Substitutions in a minibinder against a universal stress protein

The target is a universal stress protein from Desulfovibrionaceae.

Target sequence: MSPQVETILLAVDFSEAAQYLAEYATIFAKGLGARLLVLYVSPSMNRYASLYVPPQSIRTLVDQILEGANRVMGEFMDARFADMAAEGRVEYGYAPEKILEVARKAGVDMIIMGTHGRRGVDRIPFGSVAEKVVKTATVPVLTVRPV

Starting binder sequence: SKEKFKKFIRELEKILDAAEKNLDNPETVDMLIDIVKIMPIFAGLDKMEKQVKRTYELLLKSSLKTKDKGAIEFLKSAVKKGKKVPKEVIKELN

In silico complex, binder last:
């Protein structure tokens, strides 16, 4: 039986590259008649709570990140995908695990993501998030190097 | 709300105060980079110029103290991309 692509997950970090990724996601979703699930995974700030910083301060920061991420996601979806079958979702946690978890639970058939490392260095062709997703995913992963 | 925003600023400053006391910890660099990366999604970013400036300044100081070449390249990339990097930080990178 030939593979069917009905749902595509687009993982974004709202960097300058997000528009470029959205263009590719649009091309594939429209070309295949697929719906989009657009996912932002907020950075795992909890790992810093065991350092020298107050845990309450970390929790307050996380709350504000999630509130801001939901606002930015709404704006992004309205600007980029208003005329498409698309849903935006914000998660918090370890990005590779959350991307794969959401992909599994939503039954996605394909993942689109950028190749950025967490430090954003343009000369690094493969980020740690992308590497882990590609290595572990059970569906095709399209990696896009932002220009 | 004003009260929620004021609380957020106070808690962010507590994080920055703690970072300033721990500039030689490599995790401080990682934390400050993560904070910089999520700045565009904070509500009221235009009302946070002092905290934005301070975050970049501490990131530079910690990056130099820990000799983190990747973090220095991150800062240089931020300048090239037109991010709101303070002029004092730009001067130190040149």
């Amino acid at each position: 039986m030939s593979p069917q692509v009905e749902t595509i997950l687009l993982a974004v970090d709202f960097s300058e590259a997000a528009q470029y990724l959205a263009e590719y996601a649009t091309i594939f979703a429209k070309g295949l008649g697929a719906r989009l699930l657009v996912l932002y995974v907020s950075p795992s700030m909890n790992r810093y709570a065991s350092l020298y910083v107050p845990p309450q301060s970390i929790r307050t920061l996380v709350d504000q990140i999630l509130e801001g991420a939901n606002r930015v996601m709404g704006e992004f979806m309205d600007a980029r995908f208003a005329d498409m079958a698309a849903e935006g979702r914000v998660e918090y946690g370890y990005a590779p695990e959350k991307i794969l978890e959401v992909a599994r639970k939503a039954g996605v058939d394909m993942i689109i993501m950028g190749t950025h490392g967490r430090r954003g260095v343009d000369r690094i062709p493969f980020g740690s998030v992308a590497e882990k997703v590609v290595k572990t995913a059970t569906v095709p992963v399209l990696t896009v190097r932002p220009v | 709300s004003k009260e929620k925003f004021k609380k957020f600023i106070r808690e962010l400053e507590k994080i920055l105060d703690a970072a300033e006391k721990n500039l030689d910890n490599p995790e401080t660099v990682d934390m400050l980079i993560d904070i910089v990366k999520i700045m565009p999604i904070f509500a009221g970013l235009d009302k946070m110029e002092k905290q934005v400036k301070r975050t970049y300044e501490l990131l530079l100081k910690s990056s130099l103290k820990t000799k983190d070449k990747g973090a220095i390249e991150f800062l240089k990339s931020a300048v090239k991309k037109g991010k709101k990097v303070p002029k004092e930080v730009i001067k130190e990178l040149n």

All structures and binding effects described here are computed, not measured.

The first variant changes binder alanine 18 to tryptophan, asparagine 22 to valine and phenylalanine 74 to tryptophan, and comes out far behind the starting baseline in the prediction. Trp18 reaches target Pro54, Val22 moves from target Tyr52 to Leu51, and Trp74 trades target Arg119 for Val121. Binder Thr28 and Met31 lose contact with target Tyr52, suggesting that added bulk disturbs the neighboring fit.

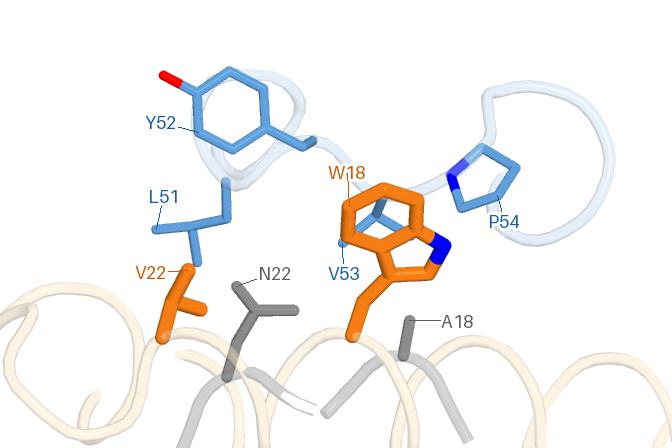
Alanine 18 to tryptophan and asparagine 22 to valine, with old side chains gray, new ones orange and target Leu51 through Pro54 blue. Throughout, dashed lines are the polar contacts of just the one model drawn; only those that persist from model to model count as bonds in the text.

Changing alanine 19 to arginine, proline 40 to valine and aspartate 68 to phenylalanine is strongly disfavored by the calculation. No reliable complex emerges. Ala19 and Pro40 only graze the target in the baseline, while Asp68 forms a salt bridge with target Arg119 that phenylalanine cannot make. The cause remains unresolved.

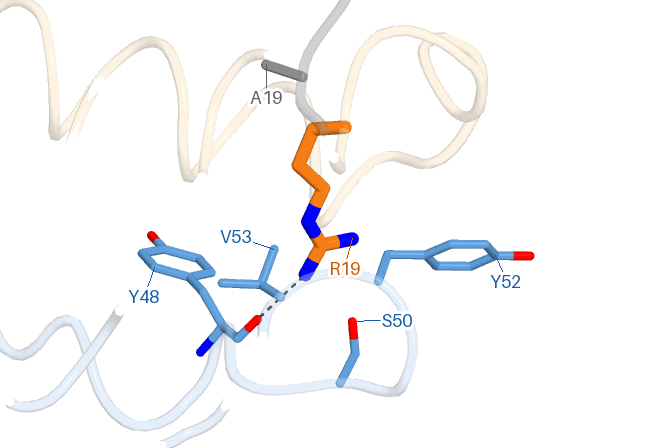
Alanine 19 to arginine, with target Tyr48, Ser50, Tyr52 and Val53.

Aspartate 34 to tyrosine with lysine 83 to methionine is predicted to be neutral. Position 34 exchanges a hydrogen bond to target Tyr48 for one to the backbone of target Pro43, where it also gains packing. Met83 forfeits a salt bridge with target Glu16, so gains and losses may cancel.

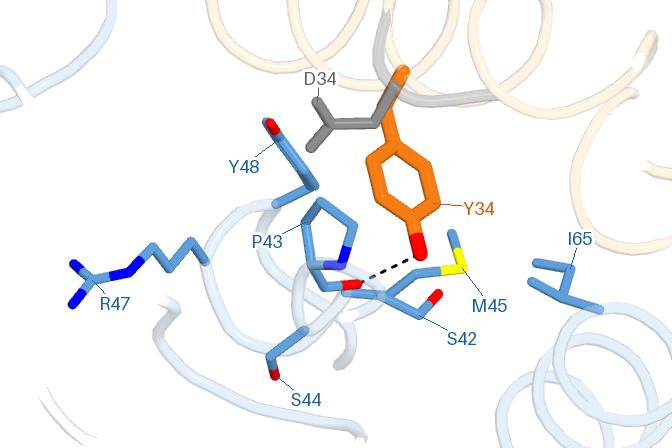
Aspartate 34 to tyrosine, with target Pro43, Met45 and Tyr48.

Glutamate 27 to arginine leaves the prediction essentially unchanged. Arg27 still rests against target Leu51 and adds a hydrogen bond to the backbone of target Arg47, with no evident benefit. The starting design remains the baseline.

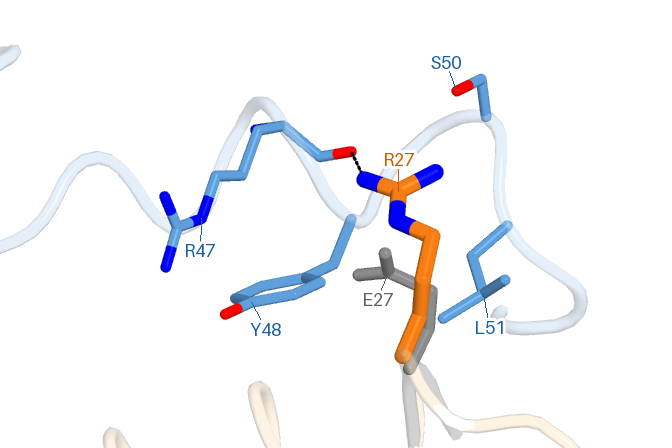
Glutamate 27 to arginine, with target Arg47 and Leu51.

For isoleucine 41 to phenylalanine, the predicted effect is positive, and this variant becomes the baseline. In the binder's second helix, Ile41 lies against target Tyr40, Gly68, Ala69 and Val72. The ring keeps these partners and reaches target Phe14 and Ile65, although a backbone hydrogen bond to target Arg71 disappears in this model. Phenylalanine probably fills this hydrophobic pocket more completely.

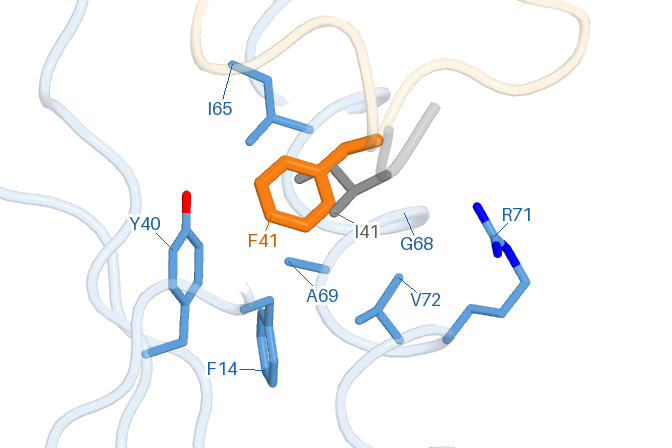
Isoleucine 41 to phenylalanine, with target Phe14, Tyr40, Ile65 and Val72.

Glutamate 11 to aspartate with isoleucine 35 to arginine is expected to hurt greatly. Asp11 retains the contacts with target Ser57 and Thr60 and adds a hydrogen bond. Arg35 brings charge near hydrophobic target Leu61, and binder Ile38 loses its packing against target Pro43 and Leu61. Arginine is thus the likelier cause, though it is not tested alone.

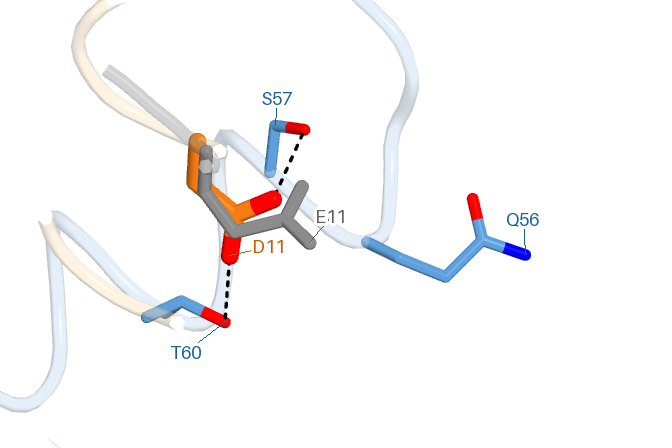
Glutamate 11 to aspartate, with target Gln56, Ser57 and Thr60.

Combining proline 26 to lysine, methionine 31 to isoleucine and phenylalanine 41 to isoleucine is predicted to be strongly deleterious. Position 26 has no lasting target contact either way. Ile31 gains target Met45 but loses Leu51 and Val53, while Ile41 gives up target Phe14, Ile65 and Val72. Removing the ring plausibly explains part of the decline, and the shorter, branched residue at 31 may add to it.

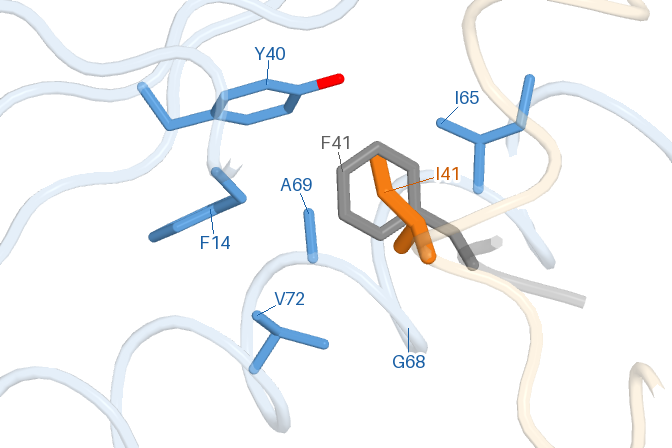
Phenylalanine 41 to isoleucine, with target Phe14, Tyr40, Ile65 and Val72.

Glutamate 11 to lysine with aspartate 30 to isoleucine has a negative predicted effect. Both positions keep their packing, but Lys11 loses the hydrogen bond to target Ser57, and the backbone at 30 no longer bonds to target Tyr48. These polar links may help seat the binder's first and second helices.

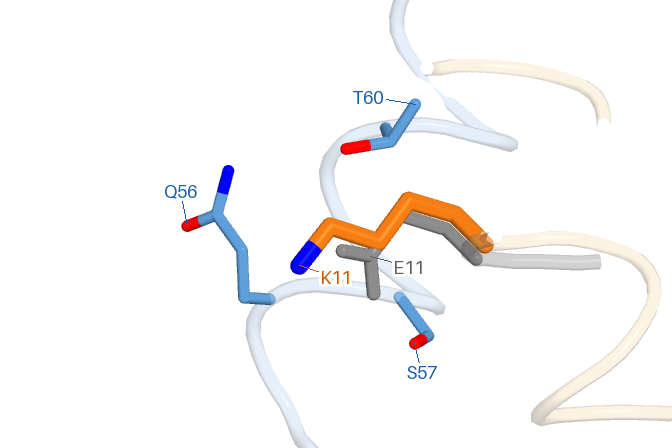
Glutamate 11 to lysine, with target Gln56, Ser57 and Thr60.

A variant with glutamate 27 to leucine and proline 40 to lysine comes out ahead in the prediction, and both substitutions carry forward. Leu27 drops a hydrogen bond to target Ser50 but offers target Leu51 a nonpolar partner. Where Pro40 has no stable contact, Lys40 lies against target Phe14 and hydrogen-bonds to the target backbone at Asp13 and Phe14. Binder Asp30 also gains a salt bridge with target Arg47. Removing proline may steady the helix too, but the contributions cannot be separated.

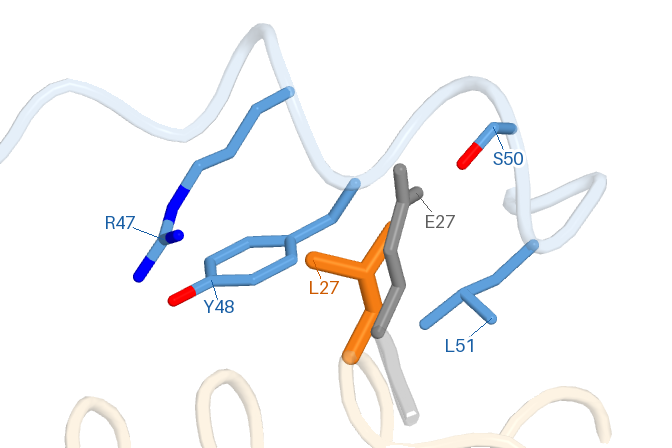
Glutamate 27 to leucine, with target Ser50 and Leu51.

Leucine 27 to phenylalanine, aspartate 68 to leucine and glycine 70 to asparagine together have a strongly negative predicted effect. The binder cannot be placed reliably, so no new contacts explain this. Possible causes include crowding at target Leu51, removal of the charge facing target Arg119, and a new side chain at 70 near that arginine.

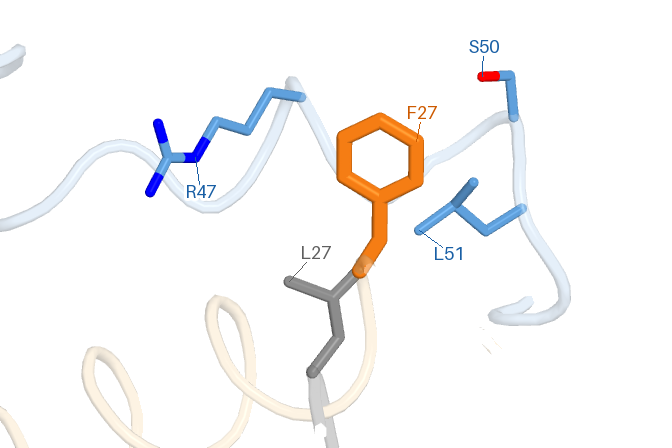
Leucine 27 to phenylalanine, with target Arg47, Ser50 and Leu51.

The combination of leucine 12 to tyrosine, aspartate 30 to glutamate and lysine 37 to asparagine is favored by the calculation and becomes the baseline. Position 12 makes no persistent target contact before or after. Glu30 keeps the links to target Tyr48 and Arg119 but loses Arg47, and Asn37 lets go of target Arg118. The contacts do not explain the gain, though removing a lysine near target arginines might ease repulsion.

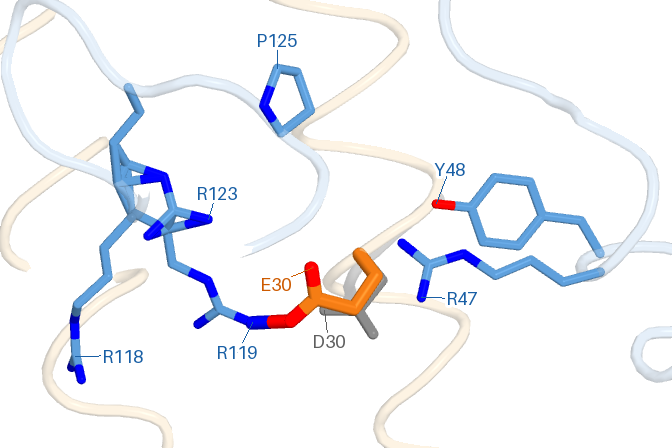
Aspartate 30 to glutamate, with target Arg47, Tyr48 and Arg119.

Lysine 4 to alanine with serine 77 to phenylalanine comes out level in the prediction and is not kept. Ala4 loses a salt bridge with target Glu67, while Phe77, in the fourth helix, makes new contact with target Gly120 and Val121. One may offset the other.

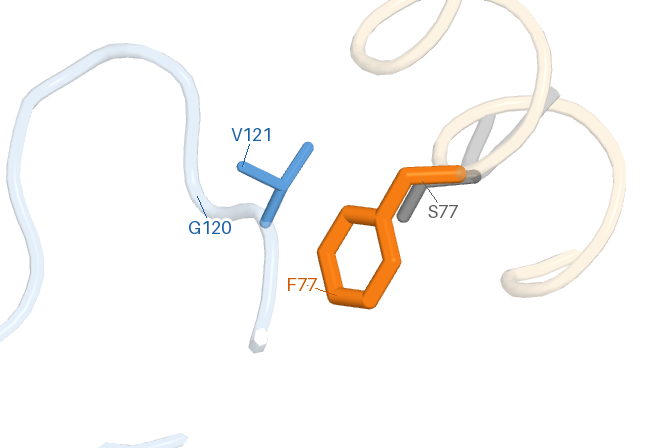
Serine 77 to phenylalanine, with target Gly120 and Val121.

Changing alanine 18 to glycine, asparagine 37 to phenylalanine and lysine 40 to arginine is expected to hurt. Phe37 gains contact with target Asp13 and Arg118, but Arg40 loses the hydrogen bond to the Asp13 backbone. Binder residues 18 and 31 both lose packing against target Val53, and glycine may also loosen the first helix.

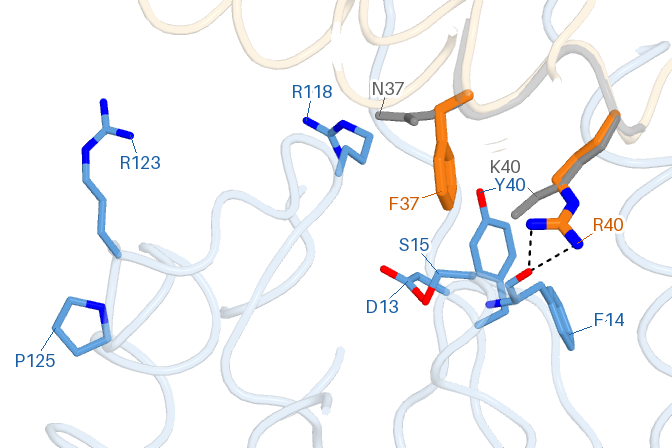
Lysine 40 to arginine and asparagine 37 to phenylalanine, with target Asp13, Phe14 and Arg118.

Asparagine 37 to isoleucine with isoleucine 38 to leucine is predicted to be neutral, and the baseline stands. Leu38 touches target Pro43 and Ile65 just as isoleucine does. Ile37 adds packing against target Arg118 and Arg119. Binder Asp68 loses its salt bridge to that Arg119 while binder Glu30 gains one to target Arg47, perhaps an even exchange.

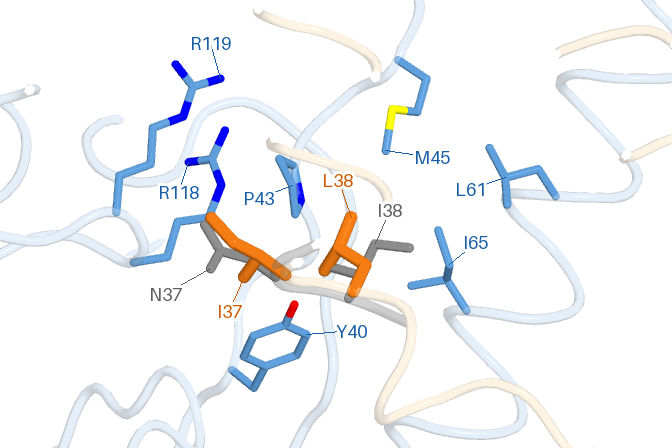
Isoleucine 38 to leucine and asparagine 37 to isoleucine, with target Pro43, Ile65, Arg118 and Arg119.

With alanine 18 to methionine, glutamate 30 to tryptophan and asparagine 37 to valine, the design falls behind in the prediction. Met18 adds target Tyr52, Trp30 reaches target Arg123, and position 37 stays unengaged. Target Arg119, however, loses its salt bridges to binder positions 30 and 68 and its packing with binder Ile33, which probably outweighs the additions.

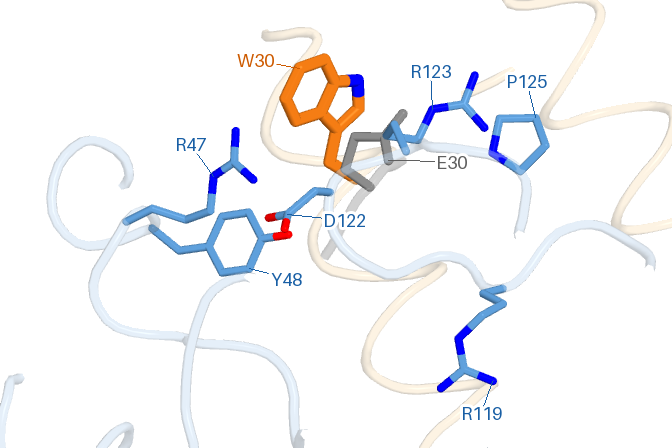
Glutamate 30 to tryptophan, with target Tyr48, Arg119 and Arg123.

Lysine 7 to serine with alanine 43 to serine is expected neither to help nor to hurt, and is not retained. Both original residues only brush the target. Ser7 has no lasting contact, and a new hydrogen bond from the Ser43 backbone to target Gln64 brings no apparent advantage.

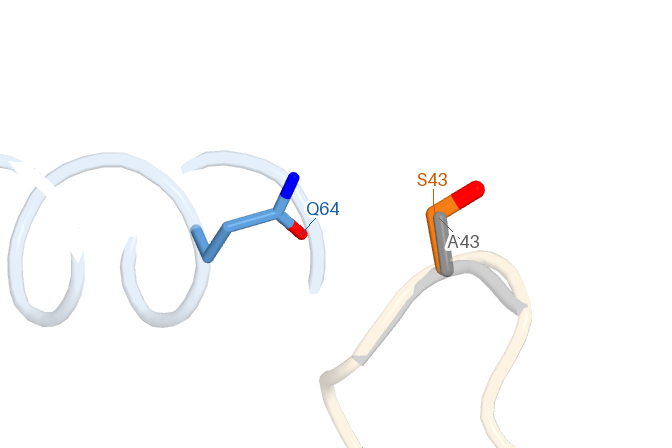
Alanine 43 to serine, with target Gln64.

Aspartate 34 to asparagine with lysine 40 to glutamine is disfavored by the calculation. Asn34 keeps the hydrogen bond to target Tyr48 but no longer packs against it. The shorter, uncharged Gln40 loses the bonds to the target backbone at Asp13 and Phe14, a plausible source of the decline. Binder Glu30 also switches from target Arg119 to Arg47.

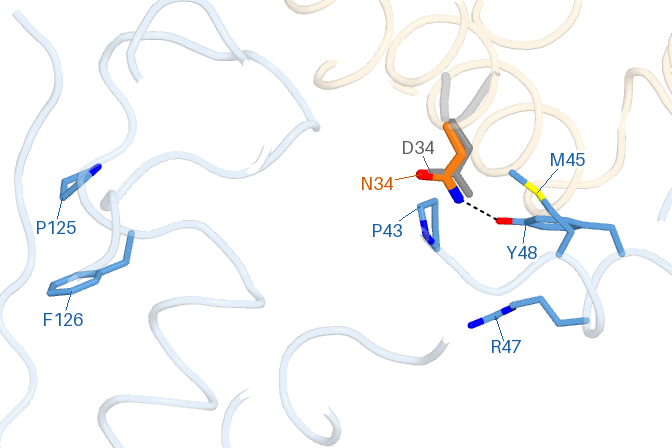
Aspartate 34 to asparagine, with target Pro43, Met45 and Tyr48.

Alanine 43 to glutamine has no appreciable predicted effect and is not kept. Despite its greater length, this loop residue still only skims target Gln64 and Arg71.

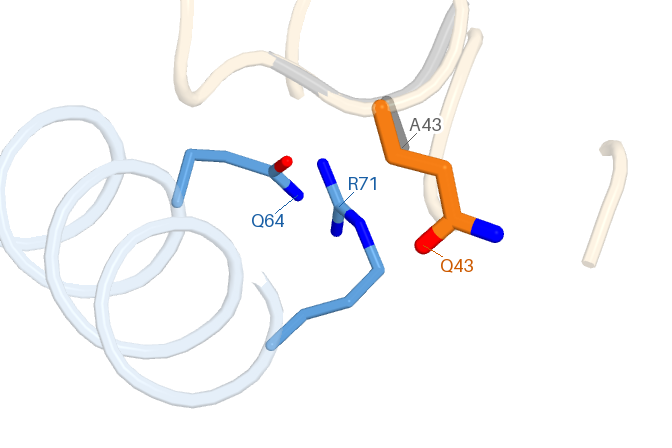
Alanine 43 to glutamine, with target Gln64 and Arg71.

The best design overall carries leucine 12 to tyrosine, glutamate 27 to leucine, aspartate 30 to glutamate, lysine 37 to asparagine, proline 40 to lysine and isoleucine 41 to phenylalanine. It comes out far ahead of the start in the prediction, with a confidently modelled interface.

Final binder sequence: SKEKFKKFIREYEKILDAAEKNLDNPLTVEMLIDIVNIMKFFAGLDKMEKQVKRTYELLLKSSLKTKDKGAIEFLKSAVKKGKKVPKEVIKELN

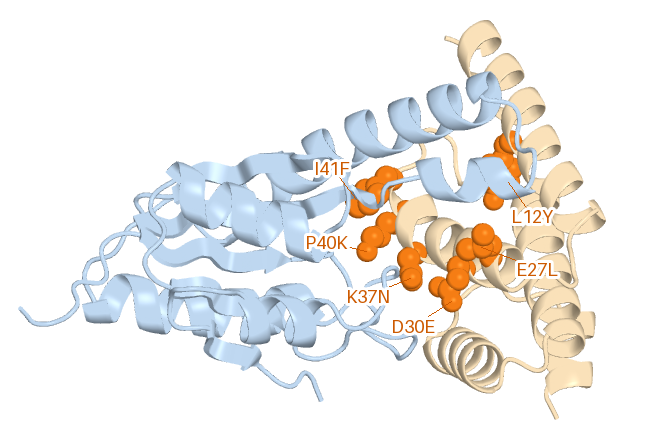
The final complex, with the target pale blue, the binder pale orange and side chains that differ from the start as orange spheres.

The predictions favor a binder whose second helix places an aromatic ring at position 41, in the pocket lined by target Phe14, Tyr40, Ile65 and Val72. Phe41 is the only gain isolated by a single substitution. Combined variants support lysine at 40 to reach the target backbone at Asp13 and Phe14, leucine at 27 beside target Leu51, and an acidic residue at 30 near target Tyr48 and Arg119. The modelled interface also rests on binder Glu11 bonding to target Ser57, binder Asp34 bonding to target Tyr48, and nonpolar binder residues at 8, 15, 31, 38 and 42. Positions 7 and 43 appear tolerant, and 38 accepts leucine.

The calculation disfavors variants that replace binder Glu11, Ala18, Met31 or Asp68, put arginine at 35, make 30 hydrophobic, or exchange Lys40 for arginine or glutamine. Each of these cautions comes from combined substitutions, so none is established alone. Extra contacts often bring no predicted benefit, especially when existing ones around target Tyr48, Val53 and Arg119 are lost in return.